Client: How does a small helical binder grip strands and loops where greasy side chains lie among charges and backbone groups that water would gladly keep? My target is a bacterial YtkA-like domain-containing protein, and my binder is a 63-residue minibinder.

Target: MQKSGKVKRMKVSLRRMLTAGCILLAVGLAGCPAPAPKPDPVAPPVLPPVVQKDRIFVKKLSISPSAVSAGETFNRQLNYSISAEKTGKIRFTEVIVVSGKAINMELSRKVLEKGNGNHVSSFQFKIPNGLPPGEYRLITNLIYGKSSRKATGRFTVK

Starting binder: DEEFLEALRRDPEMPFEEFLMTYYLAMRRALGVGPGEQLTASRARIERIRRIYEELKRRAAAQ

Predicted structure:
Amino acid sequence: MQKSGKVKRMKVSLRRMLTAGCILLAVGLAGCPAPAPKPDPVAPPVLPPVVQKDRIFVKKLSISPSAVSAGETFNRQLNYSISAEKTGKIRFTEVIVVSGKAINMELSRKVLEKGNGNHVSSFQFKIPNGLPPGEYRLITNLIYGKSSRKATGRFTVK
Amino acid sequence: DEEFLEALRRDPEMPFEEFLMTYYLAMRRALGVGPGEQLTASRARIERIRRIYEELKRRAAAQ
Repeated sequence: MQKSGKVKRMKVSLRRMLTAGCILLAVGLAGCPAPAPKPDPVAPPVLPPVVQKDRIFVKKLSISPSAVSAGETFNRQLNYSISAEKTGKIRFTEVIVVSGKAINMELSRKVLEKGNGNHVSSFQFKIPNGLPPGEYRLITNLIYGKSSRKATGRFTVK
Repeated sequence: DEEFLEALRRDPEMPFEEFLMTYYLAMRRALGVGPGEQLTASRARIERIRRIYEELKRRAAAQ
């Protein structure tokens, strides 16, 4: 007695036709099976995995001479390299900080743009009168996007 | 003030970082600042010293 076959067939038939058509059409809003939602362009919130593809590599930092008196100048050289697959260049900020028992202060902040390959950054600094004798660190940060690379050198004020 | 202006007249090519530390050490001494924790120069203070440096360079060049 049960009209289950009829009911079943009727539901399936109607739903199948409507679903097929409506999915094409109604999902036409969503449903271009292509990404109707304009692929929500949010596609690019590229969080950072940050650009693991554009990178700076610190190679070597040296300070010469490493012991200086007031009035004398040291030169810090920083060897680094750049791999920038996307654009061929990286825009970054070089920040130089001096840190010791007597002081902790940013000395320099420069925005730079460099291409692929090896580079050298030079920073010369003349020791002023009044800087207490002792050991100091010269800390360089290369900051790009949400990443940074740090190199530390030491010098002594006599 | 006048000392720094004369220093800039004698060395118009003095880099900012040399001026900055010299100025900061002079200011520290003038204020009698003791604690090392107070020796950290904030970005705001550095910018204030930069404005002083640029003004004094202009005045030194105007001589």

Consultant: It has to cover the nonpolar surface without stranding polar groups. The starting design lays helix 2 across the target's Ile103, Met105, Phe123, Phe125, Pro128 and Leu131, while helix 3 reaches the target's Glu106 and Arg109. All structures and binding changes here are computed, not measured. Each step is compared with the incumbent, the best design so far.

Client: The binder's Glu17, in helix 2, rests against the target's Phe123 and Phe125. If p.Glu17Leu were adopted, would it be worth keeping?

Consultant: No, predicted binding declines sharply. Leucine looks a natural partner for aromatic rings, but the complex cannot be placed with confidence, so there are no contacts to explain the loss.

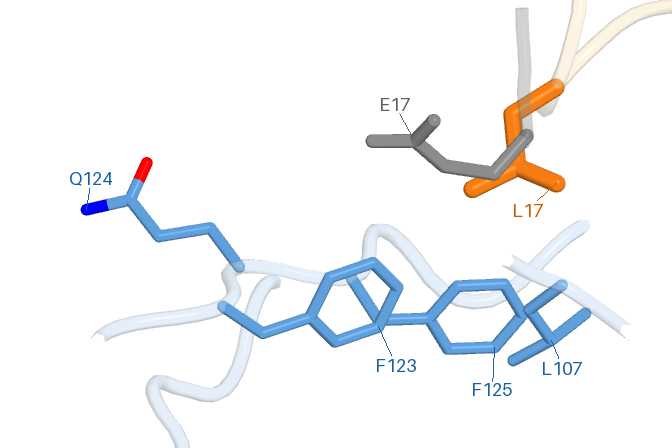
The p.Glu17Leu replacement near the target's Phe123 and Phe125, with the old side chain gray, the new one orange and target residues blue. Each close-up shows one of several predicted models, with close polar atoms joined by dashes; a bond that most other predictions lack is treated as absent in the text.

Client: In a binder loop, Gln38 has no stable contact and Ala41 lies against the target's Met105. Would p.Gln38Lys/p.Ala41Ile hurt the grip?

Consultant: No, it is predicted to improve it, and this becomes the incumbent. Lys38 hydrogen-bonds to the backbone of the target's Gly100 and lies along Lys101, Ala102 and Ile103, while Ile41 only grazes Met105. The binder's Tyr24 gains a hydrogen bond to the target's Ala102 backbone. Lysine's reach may supply an extra anchor, though neither replacement is isolated.

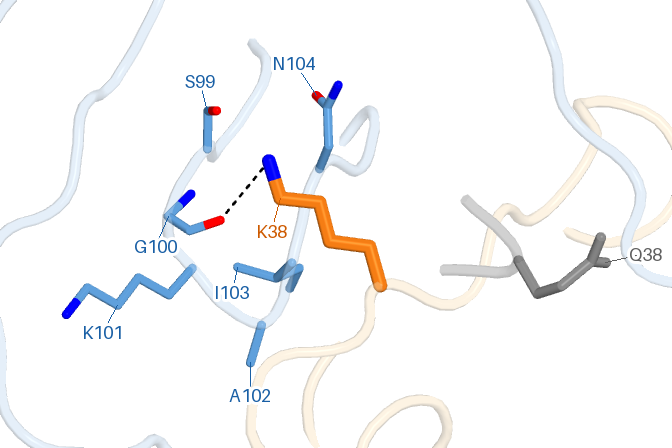
The p.Gln38Lys replacement beside the target's Gly100 to Ile103, with the old binder laid onto the new pose.

Client: The binder's Leu20, in helix 2, sits on the target's Met105. Could p.Leu20Asn weaken the interaction?

Consultant: Yes, the model suggests it does. Asn20 trades that packing for a hydrogen bond to the target's Glu106 backbone, and the binder's Met21 loses the target's Leu107. A polar amide is probably a poorer neighbor for methionine than leucine is.

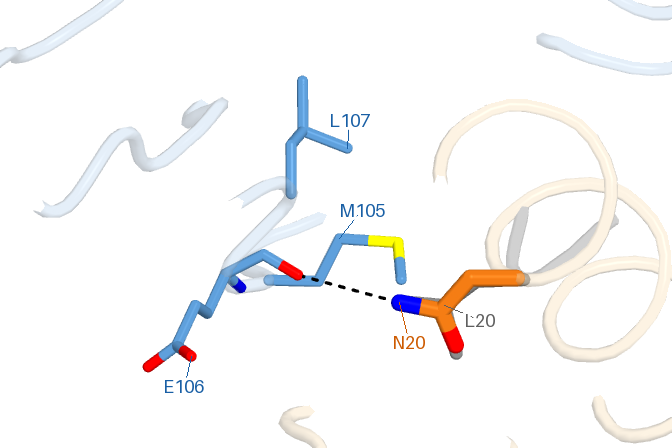
The p.Leu20Asn replacement beside the target's Met105, Glu106 and Leu107.

Client: The binder's loop residue Ser42 makes no lasting contact, and Arg43 in helix 3 leans on the target's Arg109 despite their like charges. Is binding gained or reduced with p.Ser42Trp/p.Arg43Asp?

Consultant: Greatly reduced, in the prediction. Neither new residue holds onto the target, so no salt bridge forms, and the binder's Arg28 loses its hydrogen bond to the target's Ala102 backbone. Aspartate may be too short to replace arginine's packing, but the bulky tryptophan could also be responsible.

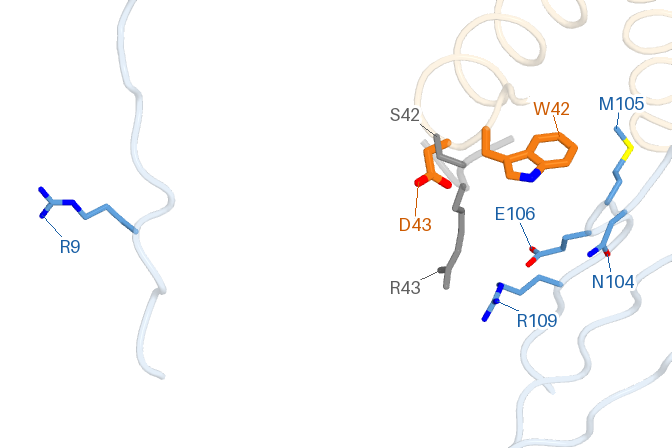
The p.Ser42Trp/p.Arg43Asp replacements with the target's Asn104, Met105, Glu106 and Arg109.

Client: The binder's Arg28, in helix 2, bonds to the target's Ala102 backbone, and Lys38 lies along the target's Gly100 to Ile103. Would p.Arg28Ala/p.Lys38Glu be worth adopting?

Consultant: No, computed binding declines. Ala28 contacts nothing steadily, Glu38 shifts to a hydrogen bond with the target's Asn104, and the binder's Tyr24 also lets go of the Ala102 backbone. Backbone carbonyls there probably suit donors such as arginine and lysine, a role neither newcomer fills.

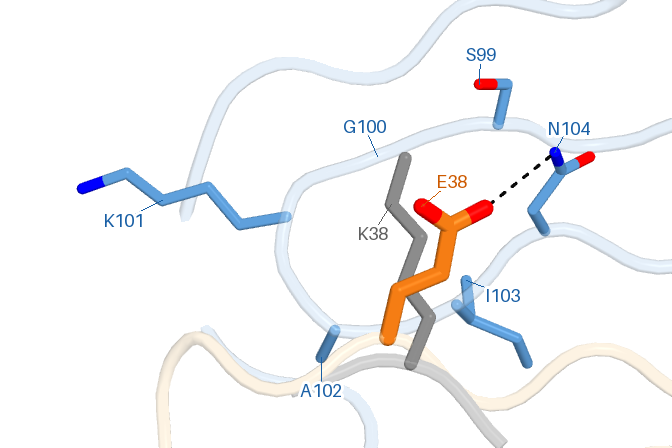
The p.Lys38Glu replacement beside the target's Gly100 to Asn104.

Client: The binder's Glu17 now meets the target's Leu107 as well as both phenylalanines, and its neighbor Glu18 forms a salt bridge with the target's Lys126. Would p.Glu17Leu/p.Glu18Asp hurt the grip?

Consultant: Yes, it is expected to weaken binding severely. Leu17 keeps the same partners, but the shorter Asp18 loses Lys126, and the binder's Met21 slips off the target's Leu107 and Leu131. Since Leu17 fared badly alone, the lost bridge need not be the cause.

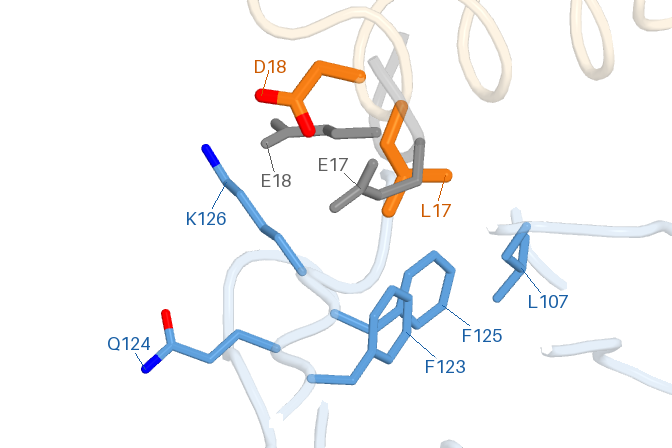
The p.Glu17Leu/p.Glu18Asp replacements near the target's Leu107, Phe123, Phe125 and Lys126.

Client: The binder's Ala7, in helix 1, has no steady contact with the target. Could p.Ala7Leu weaken the interaction?

Consultant: Unlikely; it is predicted to strengthen it, giving a new incumbent. Leu7 stays off the target too, and the binder even loses its Glu18 salt bridge and Met21's contact with the target's Leu107. The contacts don't explain the gain; perhaps leucine steadies the binder's own fold.

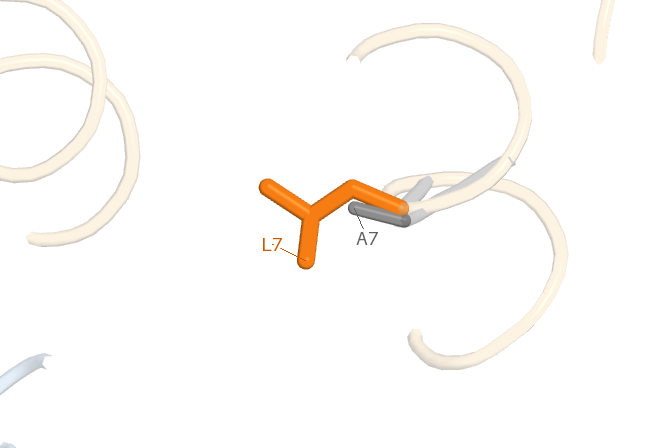
The p.Ala7Leu replacement, with no target residue close enough to be drawn.

Client: In the binder's loops, Asp11 makes no stable contact and Glu37 just brushes the target's Ala102. Is binding gained or reduced with p.Asp11Ser/p.Glu37Phe?

Consultant: The model has it much reduced. Ser11 and Phe37 engage no more than their predecessors, and the binder's Lys38 actually regains its bond to the target's Gly100 backbone. The interface offers no explanation, though an exposed ring or a disturbed loop could be costly.

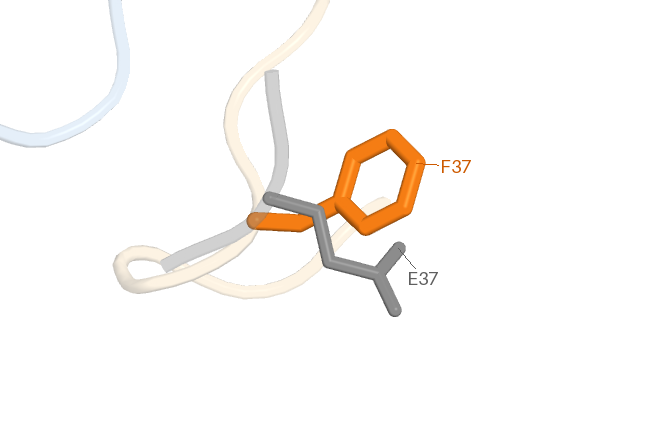
The p.Glu37Phe replacement, with no target residue near enough to be drawn.

Client: The binder's Glu17 lies on the target's Phe123 and Phe125. Tyr24, also in helix 2, covers the target's Ile103 and Met105 and bonds to the Ala102 backbone. Would p.Glu17Lys/p.Tyr24Trp be worth keeping?

Consultant: No, predicted binding falls steeply. Both new residues keep the packing, but Trp24, lacking tyrosine's hydroxyl, drops the hydrogen bond. That may matter, as may placing a positive charge near the target's basic residues; the two cannot be separated.

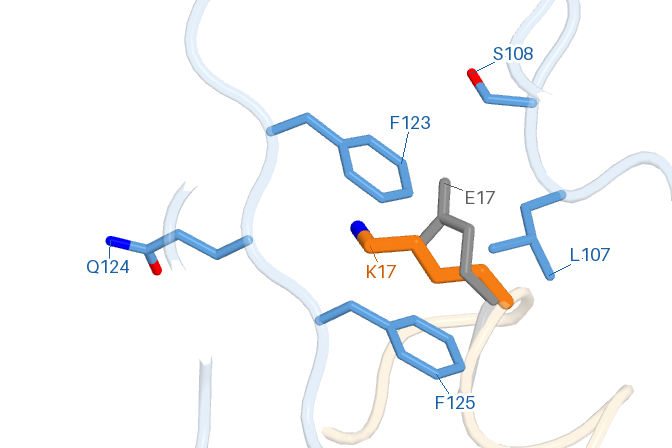
The p.Glu17Lys replacement near the target's Leu107, Phe123 and Phe125.

Client: The binder's Leu20 covers the target's Met105, and Leu25 in the same helix meets the target's loop at Gly130 and Leu131. Would p.Leu20Ser/p.Leu25Ile hurt the grip?

Consultant: Yes, the computed grip weakens. Ile25 keeps its partners and adds the target's Pro128, but Ser20 hardly reaches Met105. Lost nonpolar cover would fit the asparagine result, although isoleucine, which is less comfortable in a helix, may contribute.

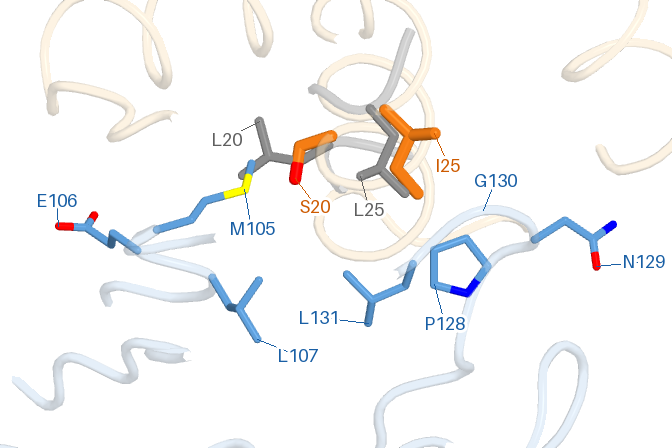
The p.Leu20Ser/p.Leu25Ile replacements with the target's Met105 and Pro128 to Leu131.

Client: The binder's Tyr24 holds the target's Ala102, Ile103 and Met105, and Ile46 in helix 3 rests on the target's Glu106. Could p.Tyr24Met/p.Ile46Arg weaken the interaction?

Consultant: Yes, a large loss is predicted. Arg46 makes a salt bridge with Glu106 and hydrogen bonds to the target's backbone at Glu106 and Leu107, but Met24 has no steady contact. Those polar gains, which compete with water, plausibly cannot repay the loss of tyrosine's ring and hydroxyl.

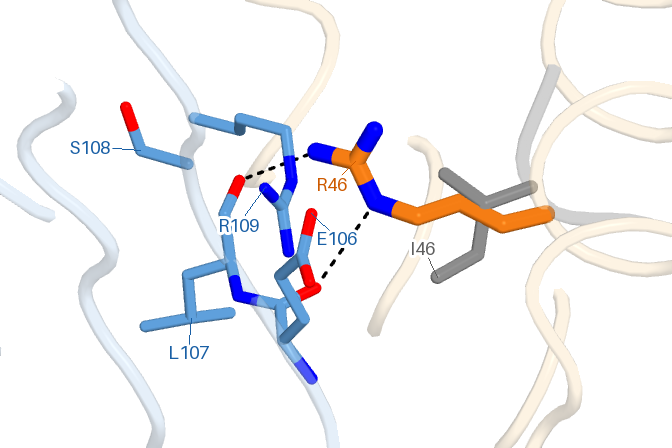
The p.Ile46Arg replacement beside the target's Glu106 to Arg109.

Client: The binder's Leu25 sits against the target's Gly130 and Leu131, while Ile41 only skims the target's Met105. Is binding gained or reduced with p.Leu25Met/p.Ile41Arg?

Consultant: Heavily reduced, by the model's estimate, and no reliable bound arrangement emerges. A charge beside Met105 or a more flexible side chain at 25 might be unwelcome, but that is conjecture.

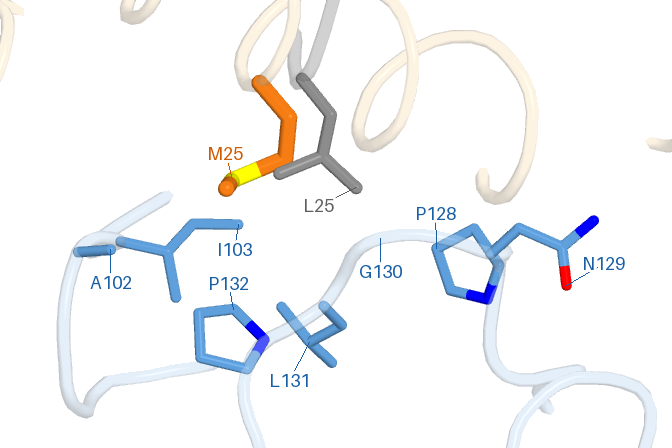
The p.Leu25Met replacement near the target's Pro128 to Pro132.

Client: With the binder's Glu17 on the target's two phenylalanines and Leu20 on the target's Met105, would p.Glu17Pro/p.Leu20Tyr be worth adopting?

Consultant: No, predicted binding drops a long way. Pro17 touches the target's Leu107 and Phe125 but leaves Phe123, Tyr20 stays on Met105, and the binder's Lys38 loses the target's Ile103. Proline may alter the helix, or tyrosine may be too large for leucine's place.

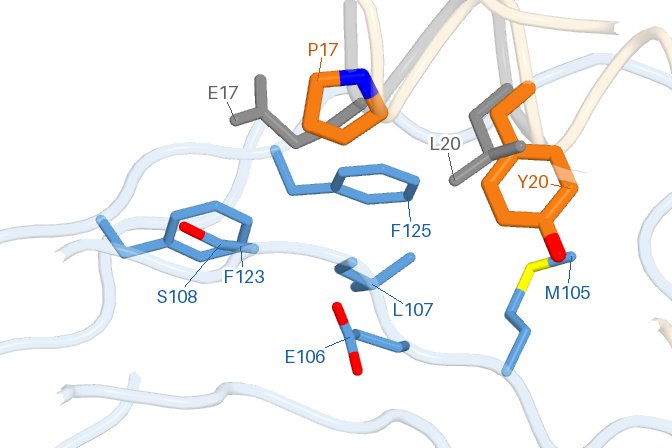
The p.Glu17Pro/p.Leu20Tyr replacements near the target's Met105, Leu107, Phe123 and Phe125.

Client: The binder's Glu17 lies against the target's Phe123 and Phe125, and Ile46 against the target's Glu106. Would p.Glu17Trp/p.Ile46Leu hurt the grip?

Consultant: Yes, it is expected to weaken binding greatly. The modelled complex is too uncertain to read contacts from. Tryptophan is the more drastic change, but either replacement could be responsible.

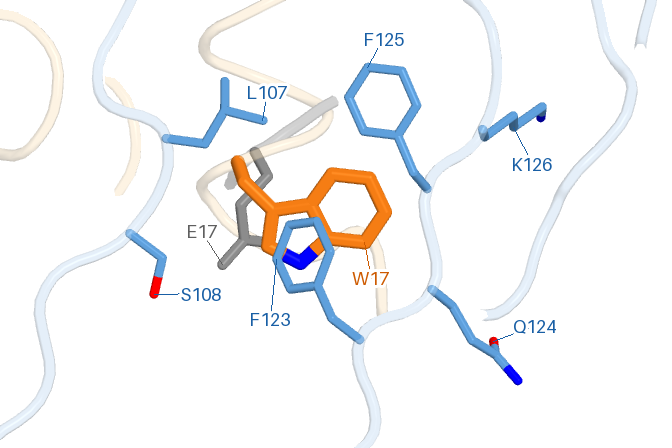
The p.Glu17Trp replacement near the target's Leu107, Phe123, Phe125 and Lys126.

Client: The binder's Thr22, in helix 2, grazes the target's Pro128, and the loop residue Gly34 has no lasting contact. Could p.Thr22Ile/p.Gly34Ser weaken the interaction?

Consultant: Unlikely; the prediction is stronger binding, so this takes over as the incumbent. Ile22 still only grazes Pro128 and Ser34 stays clear, so the contacts give no reason. Better internal packing or a less flexible loop is possible.

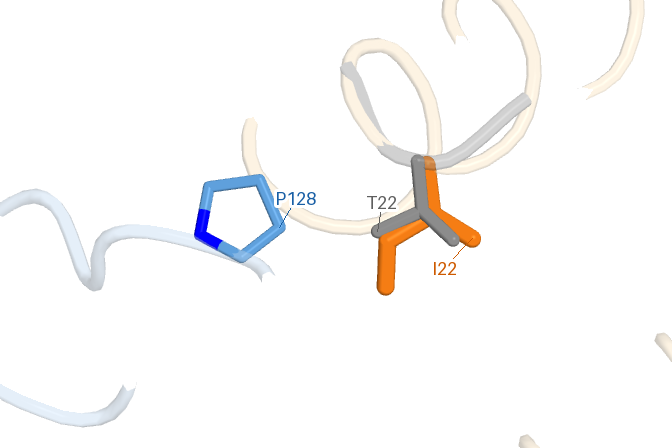
The p.Thr22Ile replacement beside the target's Pro128.

Client: The binder's Leu20 still rests on the target's Met105. On this incumbent, is binding gained or reduced with p.Leu20Asn?

Consultant: Reduced in the model, this time sharply. Asn20 stays against Met105, while the binder's Glu17 loses the target's Leu107 and Lys38 loses the target's Ile103. Touching methionine is apparently not enough; the side chain probably needs leucine's nonpolar character.

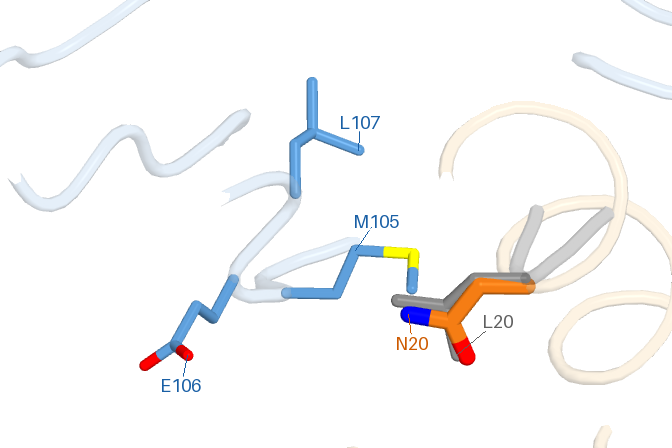
The p.Leu20Asn replacement with the target's Met105, Glu106 and Leu107.

Client: The binder's Glu17 contacts the target's Leu107, Phe123 and Phe125, and Arg43 lies on the target's Arg109. Would p.Glu17Arg/p.Arg43Ile be worth keeping?

Consultant: No, computed binding declines steeply. Arg17 keeps the packing and adds a hydrogen bond to the target's Gln124 backbone, but Ile43 loses Arg109, and the binder's Arg28 releases the target's Ala102 backbone. The paired arginines may offer useful packing, or glutamate may be needed at 17; either reading fits the earlier steps.

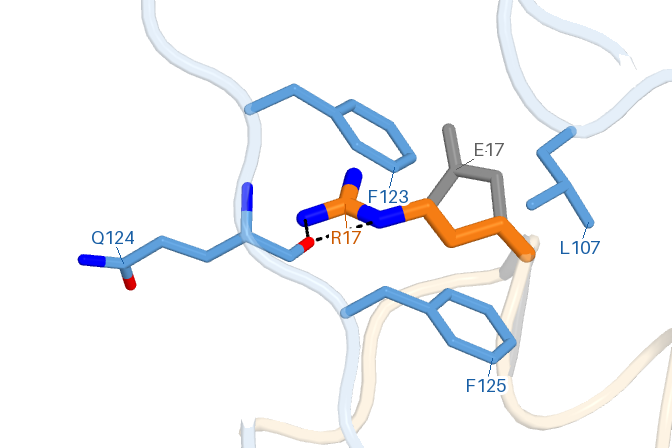
The p.Glu17Arg replacement near the target's Leu107 and Phe123 to Phe125, with the old binder laid onto the new pose.

Client: Which design comes out best overall?

Consultant: The one carrying p.Ala7Leu/p.Thr22Ile/p.Gly34Ser/p.Gln38Lys/p.Ala41Ile. It is predicted to bind far better than the start, with a confidently modelled interface.

Final binder: DEEFLELLRRDPEMPFEEFLMIYYLAMRRALGVSPGEKLTISRARIERIRRIYEELKRRAAAQ

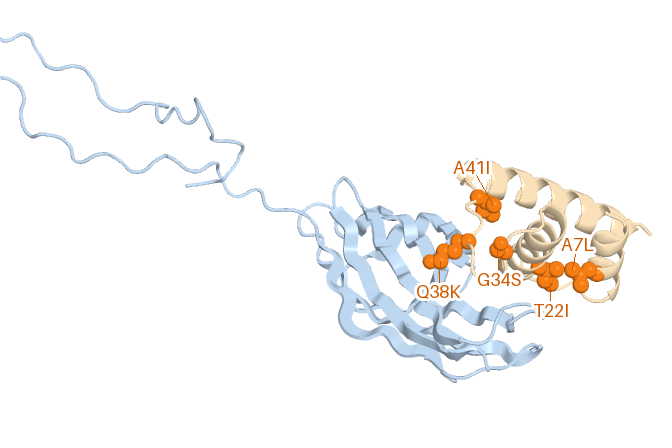
The whole final complex, with the target pale blue, the binder pale orange and side chains that differ from the start as orange spheres.

Client: So what does this target want from a binder?

Consultant: The predictions favor a helix with a nonpolar face: Leu20 on the target's Met105, Leu25 on the target's Gly130 and Leu131, and Met21, never replaced here, spanning the target's Ile103, Met105, Phe125, Pro128 and Leu131. Around the target's Ala102 and Ile103, they favor side chains that can pack or donate hydrogen bonds, namely the binder's Tyr24, Arg28 and Lys38.

They also favor keeping the binder's Glu17 by the target's phenylalanines, Glu18 by the target's Lys126 and Arg43 by the target's Arg109. Every variant that changes these does much worse, though only leucine at 17 is tested alone, and glutamate's advantage there remains unexplained.

What they disfavor is a polar residue at binder position 20, giving up Tyr24, and trading established packing for a new hydrogen bond or salt bridge. The predicted gains come from the edge of the interface and beyond, with the main contact residues of helix 2 left intact.